Biochemist: The target is E3 ubiquitin-protein ligase BRE1A, and the binder is a nanobody. Residues are numbered sequentially along each chain as shown.
Target sequence: GPLGSDEILMEEIKDYKARLTCPCCNMRKKDAVLTKCFHVFCFECVKTRYDTRQRKCPKCNAAFGANDFHRIYIG
Starting nanobody: EVQLVESGGGQVETGGSLRLSCQASGSTSSIDNVAWFRQRPGKEREFVATIRMSDNFKTYGSSVKGRFTISRDNAKSTVYLQMNSLKPEDTAVYYCYASLEDSESWGQGTQVTVSS

In silico complex, binder last:
């Protein structure tokens, strides 16, 4: 038949992991927030954009400065 | 326009707990996110916690991981910050903040003092 219960569970796990994964790099977990727009990415992608002076939110292009990104935990 | 009023601040001993409230009024359906920031003496405001109003997605600053919890009561247009296991380093003025599509609003702040 179509997907079994093990295959359905594996697809749900993959969907969950994708929602927690940084949309910029598609590799690292989301662990940073931009506090001007409250969009969430991995810290490395945000820090790299800050350091290379590409200091705009990857999703909405809102500008951010040194005090506008922070490490977070998702609750 | 949105107005924010914080309450629940005060003095507490190390290891104690406090619950801050942020009551919103005005065009509250326009709020996208509610957040708590704090300003320690001589320091810039820092991020503490946020909740996205559309789906209750919650994030926390690393310094408060596992100790603080943000929550909301839609019927009262109120957002709470439950602060447990308080430390002297948590002493600060705590500000409620709301983001809207094209604007932002800040509360007046409430003082939290954690004594040794």
């Amino acid at each position: 038949g179509p997907l079994g219960s093990d295959e359905i569970l594996m697809e749900e796990i993959k969907d969950y992991k994708a929602r927690l994964t940084c949309p910029c790099c598609n590799m690292r977990k989301k662990d940073a927030v931009l506090t001007k727009c409250f969009h969430v990415f991995c810290f490395e992608c945000v820090k790299t954009r800050y350091d290379t002076r590409q200091r705009k939110c990857p999703k909405c292009n809102a500008a951010f400065g040194a005090n506008d990104f922070h490490r977070i935990y998702i609750g | 326009e949105v107005q924010l009023v914080e309450s629940g601040g005060g003095q507490v001993e190390t290891g104690g707990s406090l619950r801050l409230s942020c009551q919103a009024s005005g065009s509250t359906s326009s709020i996208d996110n509610v957040a708590w920031f704090r300003q320690r003496p001589g320091k810039e405001r820092e991020f503490v916690a946020t909740i996205r109003m559309s789906d209750n997605f919650k994030t926390y600053g690393s310094s408060v991981k596992g100790r603080f919890t943000i929550s909301r009561d839609n019927a009262k247009s109120t957002v709470y910050l439950q602060m447990n296991s308080l430390k002297p380093e948590d002493t600060a003025v705590y500000y409620c903040y709301a983001s809207l599509e094209d604007s932002e609003s800040w509360g007046q702040g409430t003082q939290v003092t954690v004594s040794s």
Everything we discuss, structures and outcomes alike, is computed; no experiment has tested any of it. Take the first design: F57L and K58R in CDR2, with Y97I in CDR3. Is it a stronger binder than the starting nanobody, or a weaker one?

Structural biologist: A weaker one, by prediction. In the starting nanobody, Phe57 sits against the target's Ile74, the backbone of residue 58 hydrogen-bonds to the backbone of the target's Gly75, and Tyr97 rests on the target's Phe38. With all three changed, the model no longer settles on a reliable placement. Two aromatic rings become smaller aliphatic side chains, which probably costs hydrophobic contact, but the three effects can't be separated. The starting nanobody remains the current lead.

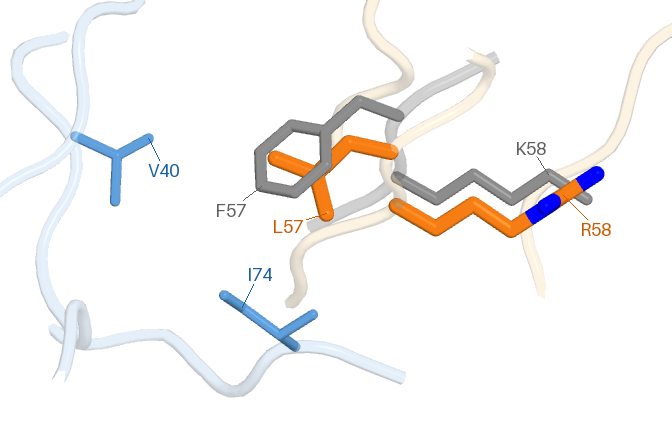
Close-up of K58R and F57L, with the old side chains in gray, the new ones in orange, and the target's Val40 and Ile74 in blue. Throughout, dashed lines are the polar contacts of just the one model drawn; the text counts only contacts that most of the models share.

Biochemist: Next, A35L in CDR1, F57L in CDR2 and Y97E in CDR3. Does that combination outperform the current lead?

Structural biologist: No, it is predicted to underperform. Ala35 and Tyr97 both touch the target's Phe38 in the lead, and Phe57 touches Ile74; none of these contacts can be placed with confidence in the variant. Glutamate puts a negative charge where an aromatic ring met a hydrophobic one, a likely liability, though the larger Leu35 and the lost Phe57 ring may contribute too. The lead stays.

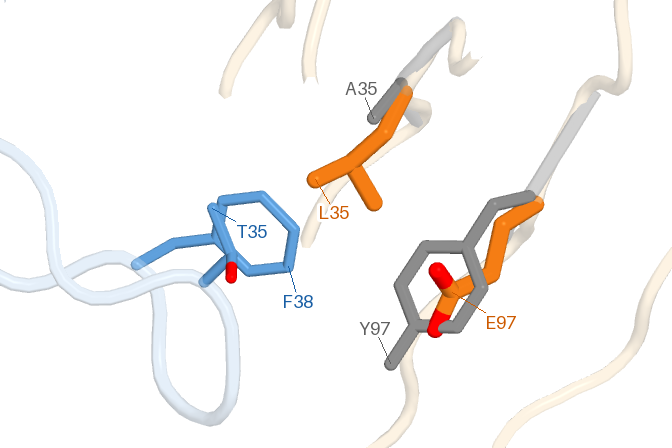
Close-up of Y97E and A35L, with the variant laid onto the earlier design's pose, beside the target's Thr35 and Phe38.

Biochemist: Now N33M in CDR1 with Y97W in CDR3. Would that pair impair recognition of the target?

Structural biologist: Yes, the prediction is that recognition suffers. Asn33 and Tyr97 both lie against the target's Phe38 in the lead, and the model finds no dependable pose once they are replaced. Both new side chains are hydrophobic and sizeable, so greasy bulk alone is evidently not enough here. Perhaps the larger tryptophan fits poorly, but this design can't say which substitution matters more. The lead is unchanged.

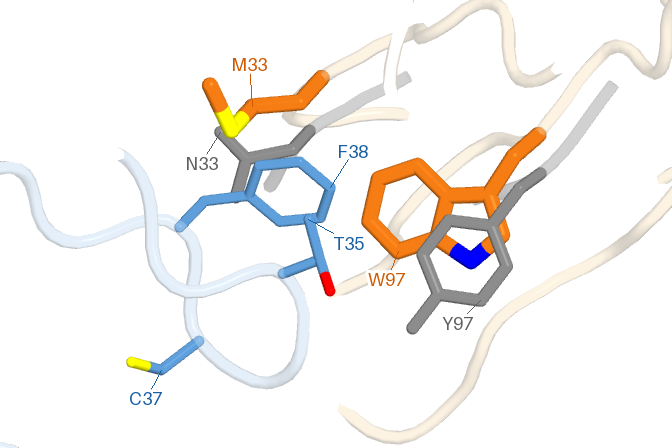
Close-up of Y97W and N33M, with the target's Thr35, Cys37 and Phe38.

Biochemist: Then a single substitution, N33Q in CDR1. Is it likely to hurt the interaction?

Structural biologist: Yes, it likely hurts it, according to the model. Asn33 contacts the target's Phe38, and with glutamine there the predicted pose becomes unreliable. The amide group is kept and the side chain is just one carbon longer, so the added length and flexibility may be what is poorly tolerated. This time the loss belongs to position 33 alone. The lead is still the starting nanobody.

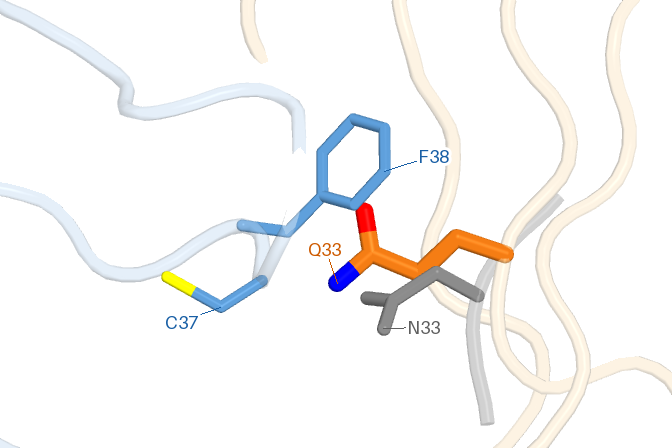
Close-up of N33Q, with the target's Cys37 and Phe38.

Biochemist: What about N33Y and V34L in CDR1, together with K58I in CDR2? Does binding change very little?

Structural biologist: Very little, yes; the design is predicted to bind about as well as the lead. Tyr33 keeps the contact with the target's Phe38, residue 34 has no steady target contact before or after, and residue 58 keeps its backbone hydrogen bond to Gly75. That last bond doesn't involve the side chain, which may be why isoleucine can preserve it. Small opposing effects could be hidden in the combination. Nothing is carried forward.

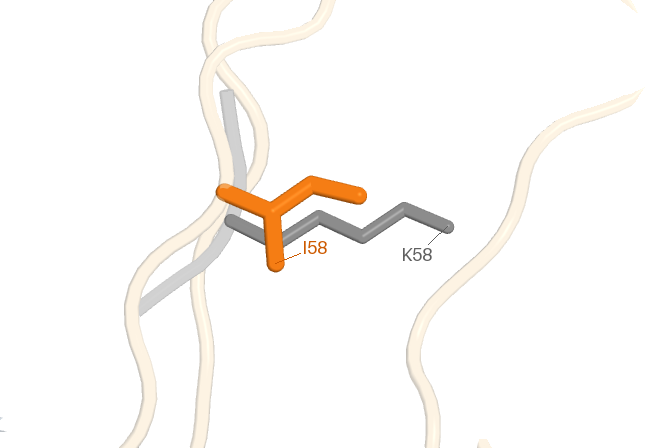
Close-up of K58I, where no target residue is near enough to be drawn.

Biochemist: Consider N33I in CDR1 with Y97T and S99Y in CDR3. Is binding worse or better?

Structural biologist: Worse, in the prediction. All three original residues touch the target's Phe38, and the variant has no trustworthy pose to show what replaces them. Threonine at 97 gives up an aromatic ring, a plausible loss beside a phenylalanine, but Ile33 and Tyr99 changed at the same time, so the blame is shared. We keep the lead as it was.

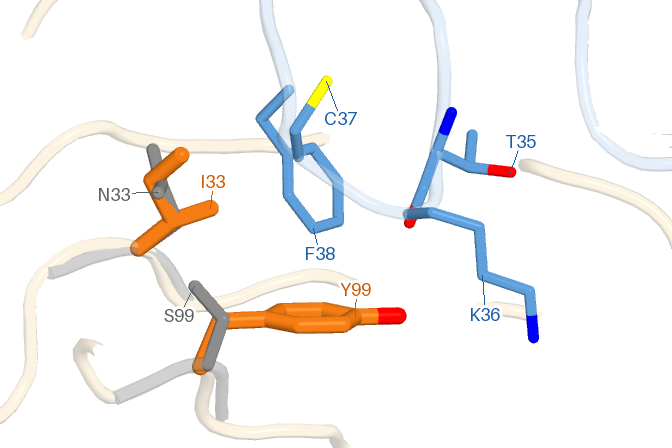
Close-up of S99Y and N33I, with the variant laid onto the earlier design's pose, beside the target's Thr35, Lys36, Cys37 and Phe38.

Biochemist: Now V34L in CDR1, M53S in CDR2 and S99L in CDR3. Stronger or weaker than the lead?

Structural biologist: Stronger, by prediction. Ser99 touches only the target's Phe38, whereas Leu99 reaches both Phe38 and Cys37. A larger, nonpolar side chain plausibly buries more hydrophobic surface there. Residues 34 and 53 have no steady target contact in either version, so their share of the gain is unknown. All three substitutions are carried forward, and this design becomes the current lead.

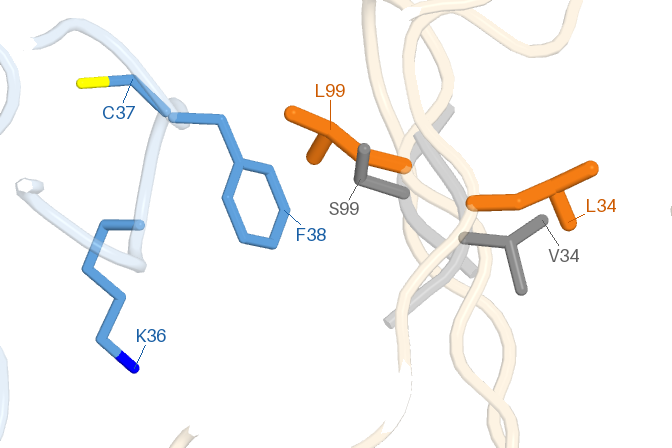
Close-up of S99L and V34L, with the target's Lys36, Cys37 and Phe38.

Biochemist: On that lead, T50H and K58N, both in CDR2. Does the pair outperform it?

Structural biologist: Yes, it is predicted to. His50 stays against the target's Phe38, as Thr50 did, and residue 58 keeps its backbone bond to Gly75. Elsewhere, the Arg52 side chain gains a hydrogen bond to the backbone of Phe38 and Phe57 gains contact with Val40, while Ser62 loses its backbone bond to Arg71. Histidine's aromatic ring may suit Phe38 better than threonine, but the two substitutions aren't separated here. Both are carried into the new lead.

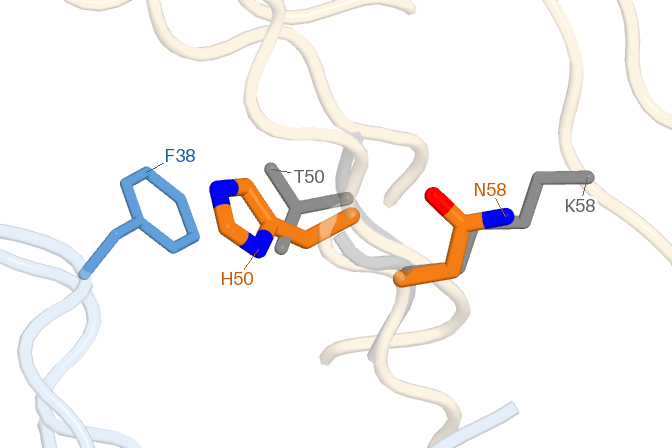
Close-up of K58N and T50H, with the target's Phe38.

Biochemist: Back to CDR1, with N33L alone. Would it impair recognition?

Structural biologist: It would, and by a large margin in the prediction. Asn33 rests on the target's Phe38; leucine leaves the model without a confident placement. Leucine is hydrophobic, as Phe38 is, yet that doesn't rescue it. Perhaps losing the polar amide matters, though without a reliable pose that is only a guess. The lead stands.

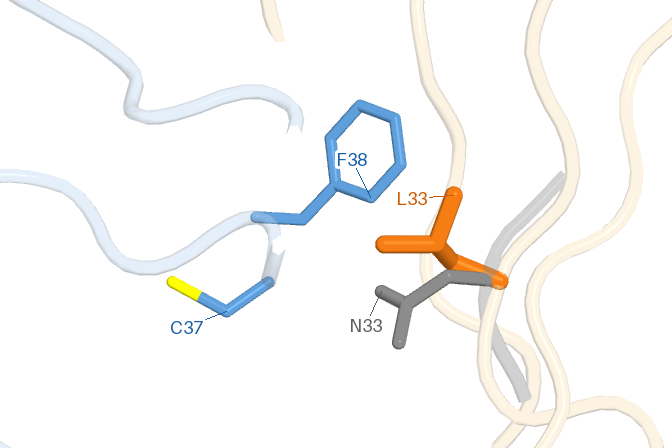
Close-up of N33L, with the variant laid onto the earlier design's pose, beside the target's Cys37 and Phe38.

Biochemist: And L99W in CDR3? Is that likely to hurt?

Structural biologist: Yes, the model expects a large loss. Leu99 touches the target's Cys37 and Phe38, and no reliable pose survives its replacement. Tryptophan is also hydrophobic but much bulkier, so size is the likelier problem. Leu99 stays in the lead.

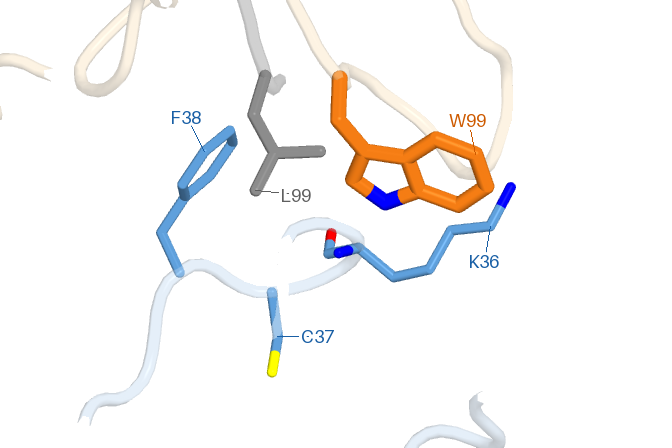
Close-up of L99W, with the target's Lys36, Cys37 and Phe38.

Biochemist: Next, N33F in CDR1, D55L in CDR2 and Y97F in CDR3. Does binding hold roughly steady?

Structural biologist: No, it is predicted to deteriorate badly. Asn33 and Tyr97 contact the target's Phe38 in the lead, while Asp55 only grazes Arg19; the variant's pose is too uncertain to show what becomes of them. The design swaps polar groups for hydrophobic ones at all three positions, including a negative charge near a positive one. That may be costly, but no single substitution can be blamed. The lead doesn't change.

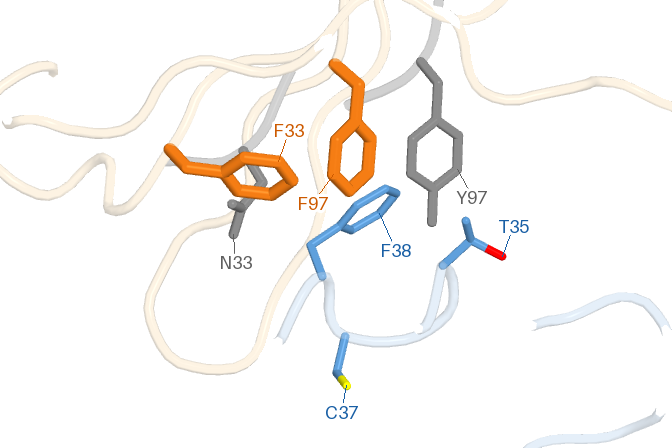
Close-up of N33F and Y97F, with the target's Thr35, Cys37 and Phe38.

Biochemist: Now N56G in CDR2. Better or worse?

Structural biologist: Better, by prediction, although the contacts don't really explain it. Residue 56 has no steady target contact as asparagine or glycine. Asn58 gains contact with the target's Gly75, but Arg52 loses its side-chain hydrogen bond to the backbone of Phe38. Glycine's extra backbone freedom might help the loop settle, which is a tentative inference. Gly56 joins the lead.

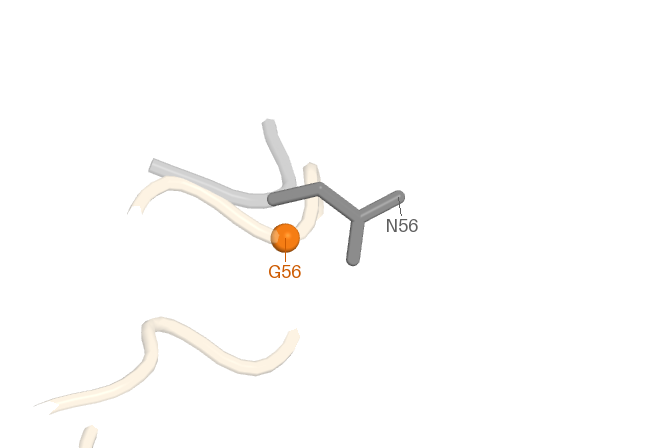
Close-up of N56G, where no target residue is near enough to be drawn.

Biochemist: With Gly56 in place, take H50T, S53T and N58I, all in CDR2. Stronger or weaker?

Structural biologist: Weaker, the model predicts. Thr50 still touches the target's Phe38, and residue 58 keeps its backbone bond to Gly75, but Ile58 loses the side-chain contact Asn58 made there. Residue 53 has no steady contact either way, and Ser62 gains one with Arg71. Losing histidine's ring may matter, though three changes came together. The lead keeps His50, Ser53 and Asn58.

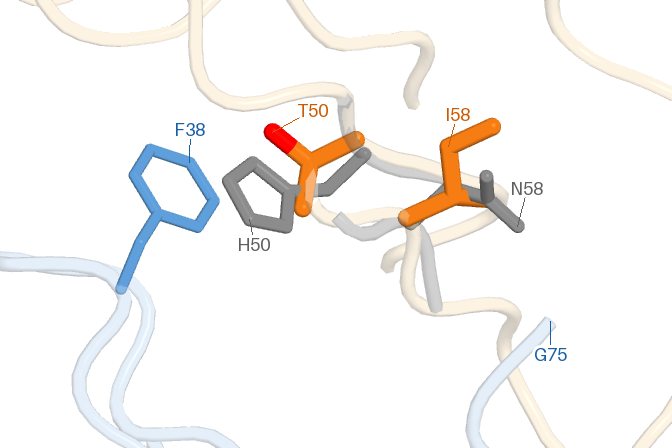
Close-up of N58I and H50T, with the target's Phe38 and Gly75.

Biochemist: L99W again, now on the lead with Gly56. Does it outperform this time?

Structural biologist: No, it is still predicted to underperform. Here the pose is readable: Trp99 leaves the target's Cys37 and Phe38, lies against Lys36 instead, and makes a side-chain hydrogen bond to Lys36's backbone. Tyr97 also gains a side-chain hydrogen bond to the backbone of Thr35, while Asn58 loses contact with Gly75. The new polar contacts apparently don't repay the lost hydrophobic ones. Leu99 remains.

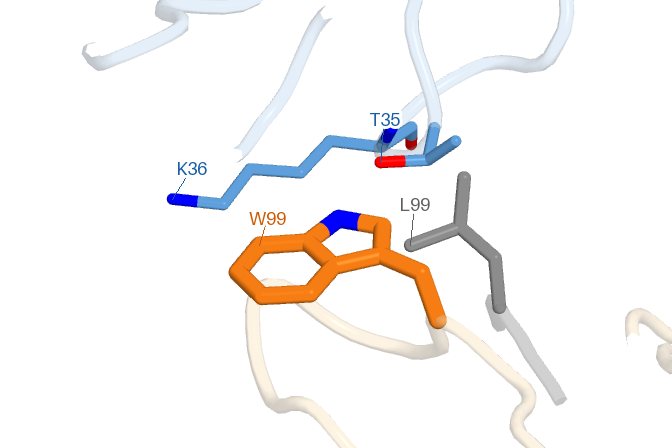
Close-up of L99W, with the old binder laid onto the new pose, beside the target's Thr35 and Lys36.

Biochemist: Y97G in CDR3, then. Does removing that side chain impair recognition?

Structural biologist: Yes, severely, in the prediction. Tyr97 sits on the target's Phe38, and Gly97 has no steady contact at all. Leu99 also loses Cys37, and Asn58 loses its packing against Gly75. The simplest inference is that glycine has no side chain with which to cover Phe38. Tyr97 stays in the lead.

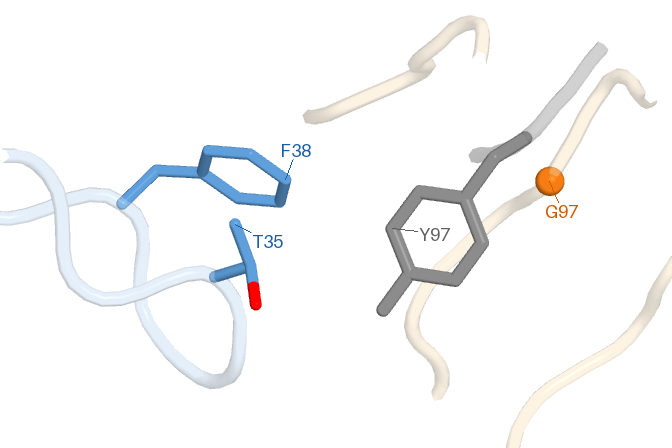
Close-up of Y97G, with the target's Thr35 and Phe38.

Biochemist: A35P in CDR1 with T59I in CDR2. Is that likely to hurt?

Structural biologist: It likely does, says the model. Pro35 still touches the target's Phe38, and Ile59 contacts Val33 as well as Ile72, which Thr59 already touched. But Glu44 loses a hydrogen bond to Asn67, Phe57 loses Val40, and Asn58 loses its packing on Gly75. Proline's rigid backbone may disturb the neighboring structure, though the design can't separate it from Ile59. The lead is kept.

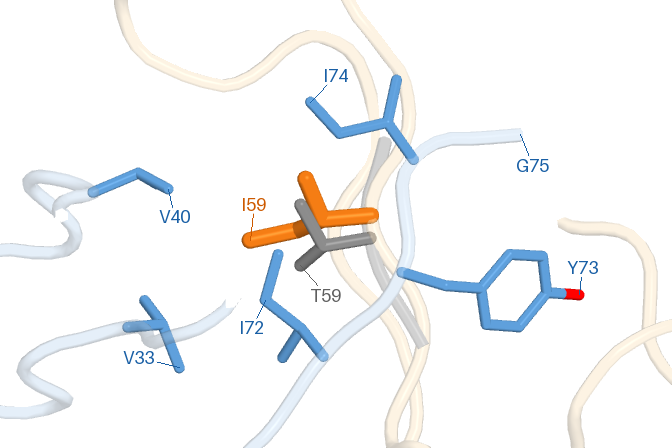
Close-up of T59I, with the target's Val33, Val40, Ile72, Tyr73, Ile74 and Gly75.

Biochemist: Now Y97F alone, in CDR3. Does removing just the hydroxyl change very little?

Structural biologist: It changes more than that; binding is predicted to weaken. Phe97 still lies against the target's Phe38, as Tyr97 does, so the listed contacts don't account for the loss. Since only the hydroxyl differs, that polar group presumably matters in some way the contacts don't reveal. Tyrosine is retained.

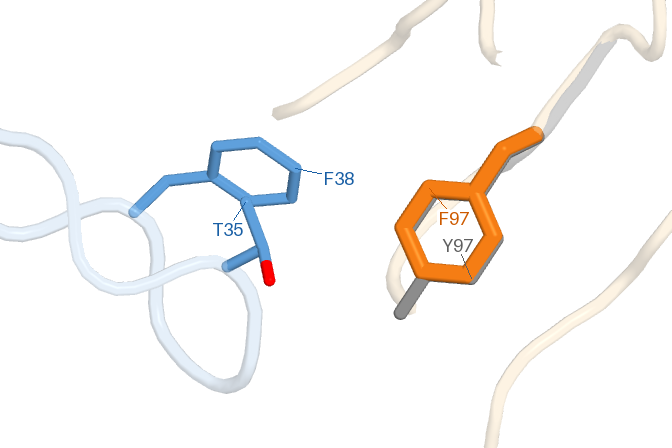
Close-up of Y97F, with the target's Thr35 and Phe38.

Biochemist: N33Y in CDR1, this time by itself. Better or worse?

Structural biologist: Better, by prediction. Tyr33 maintains the contact with the target's Phe38, and Thr59 gains one with Ile74, although Phe57 loses Val40 and Asn58 loses its packing on Gly75. Tyrosine offers an aromatic ring for Phe38 plus a polar hydroxyl, a combination that leucine and glutamine each lack. Tyr33 is carried forward in the new lead.

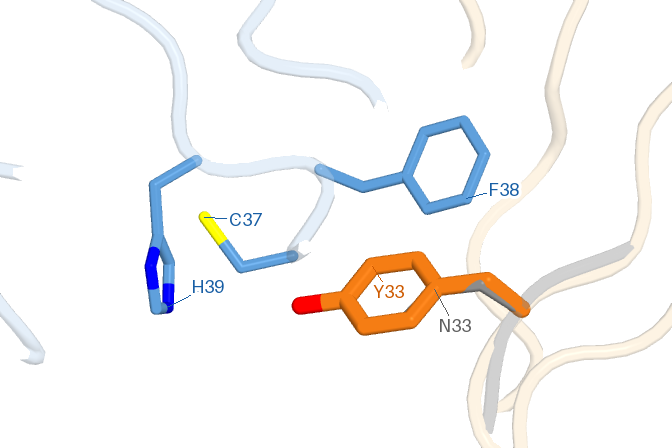
Close-up of N33Y, with the target's Cys37, Phe38 and His39.

Biochemist: Finally, H50T in CDR2, restoring the original residue on this lead. Does it matter?

Structural biologist: Very much; binding is predicted to be far weaker. His50 contacts the target's Phe38, and threonine leaves no confident pose. Losing the aromatic ring is a reasonable explanation. Still, the starting nanobody had Thr50 and a readable pose, so the need for histidine seems to depend on the surrounding sequence. His50 stays.

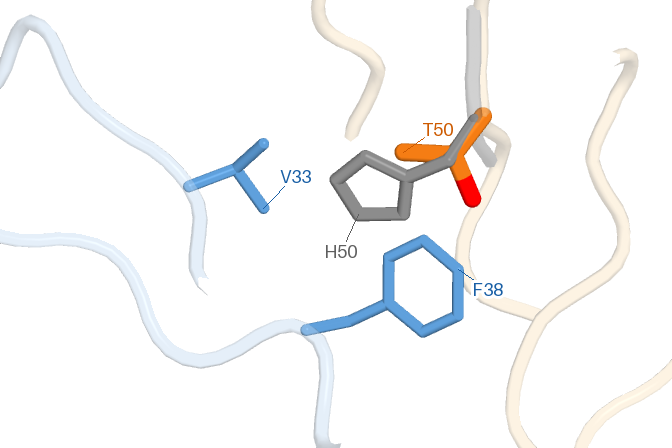
Close-up of H50T, with the variant laid onto the earlier design's pose, beside the target's Val33 and Phe38.

Biochemist: So which design is the overall best, and what does this target want from a binder?

Structural biologist: The best is the lead carrying N33Y, V34L, T50H, M53S, N56G, K58N and S99L, predicted to bind far better than the starting nanobody.
Final design: EVQLVESGGGQVETGGSLRLSCQASGSTSSIDYLAWFRQRPGKEREFVAHIRSSDGFNTYGSSVKGRFTISRDNAKSTVYLQMNSLKPEDTAVYYCYALLEDSESWGQGTQVTVSS

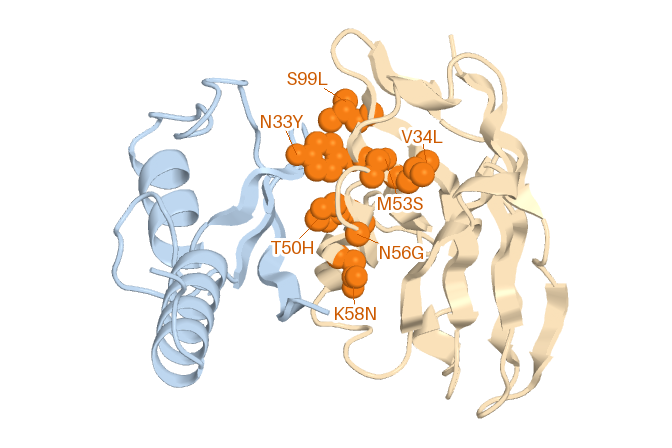
The whole final complex, with the target in pale blue, the binder in pale orange, and the side chains that differ from the start as orange spheres.

Structural biologist: The predictions favor covering the target's Phe38 from several sides. Position 97 wants tyrosine: phenylalanine alone weakens binding and glycine alone is far worse. Position 33 favors tyrosine over asparagine, while glutamine and leucine each hurt. Position 50 favors histidine in the final setting. Position 99 suits a mid-sized hydrophobic side chain, leucine, which also reaches Cys37; tryptophan there fails twice.

Along the target's strand, Phe57 meets Ile74, Thr59 meets Ile72 and Ile74, and the backbones of residues 58 and 60 pair with Gly75 and Tyr73. Keeping that backbone pairing looks sensible, but it isn't sufficient, since some weaker designs keep it too. Asparagine at 58 came in with His50, so its own value is unproven. Glycine at 56 helps without touching the target.

What to avoid is bulk at 99, loss of the tyrosine at 97, and purely aliphatic or lengthened amide side chains at 33. Changes at 35, 55, 57 and 59 appeared only in weaker combinations, so caution there is reasonable, but none has been shown to be harmful by itself.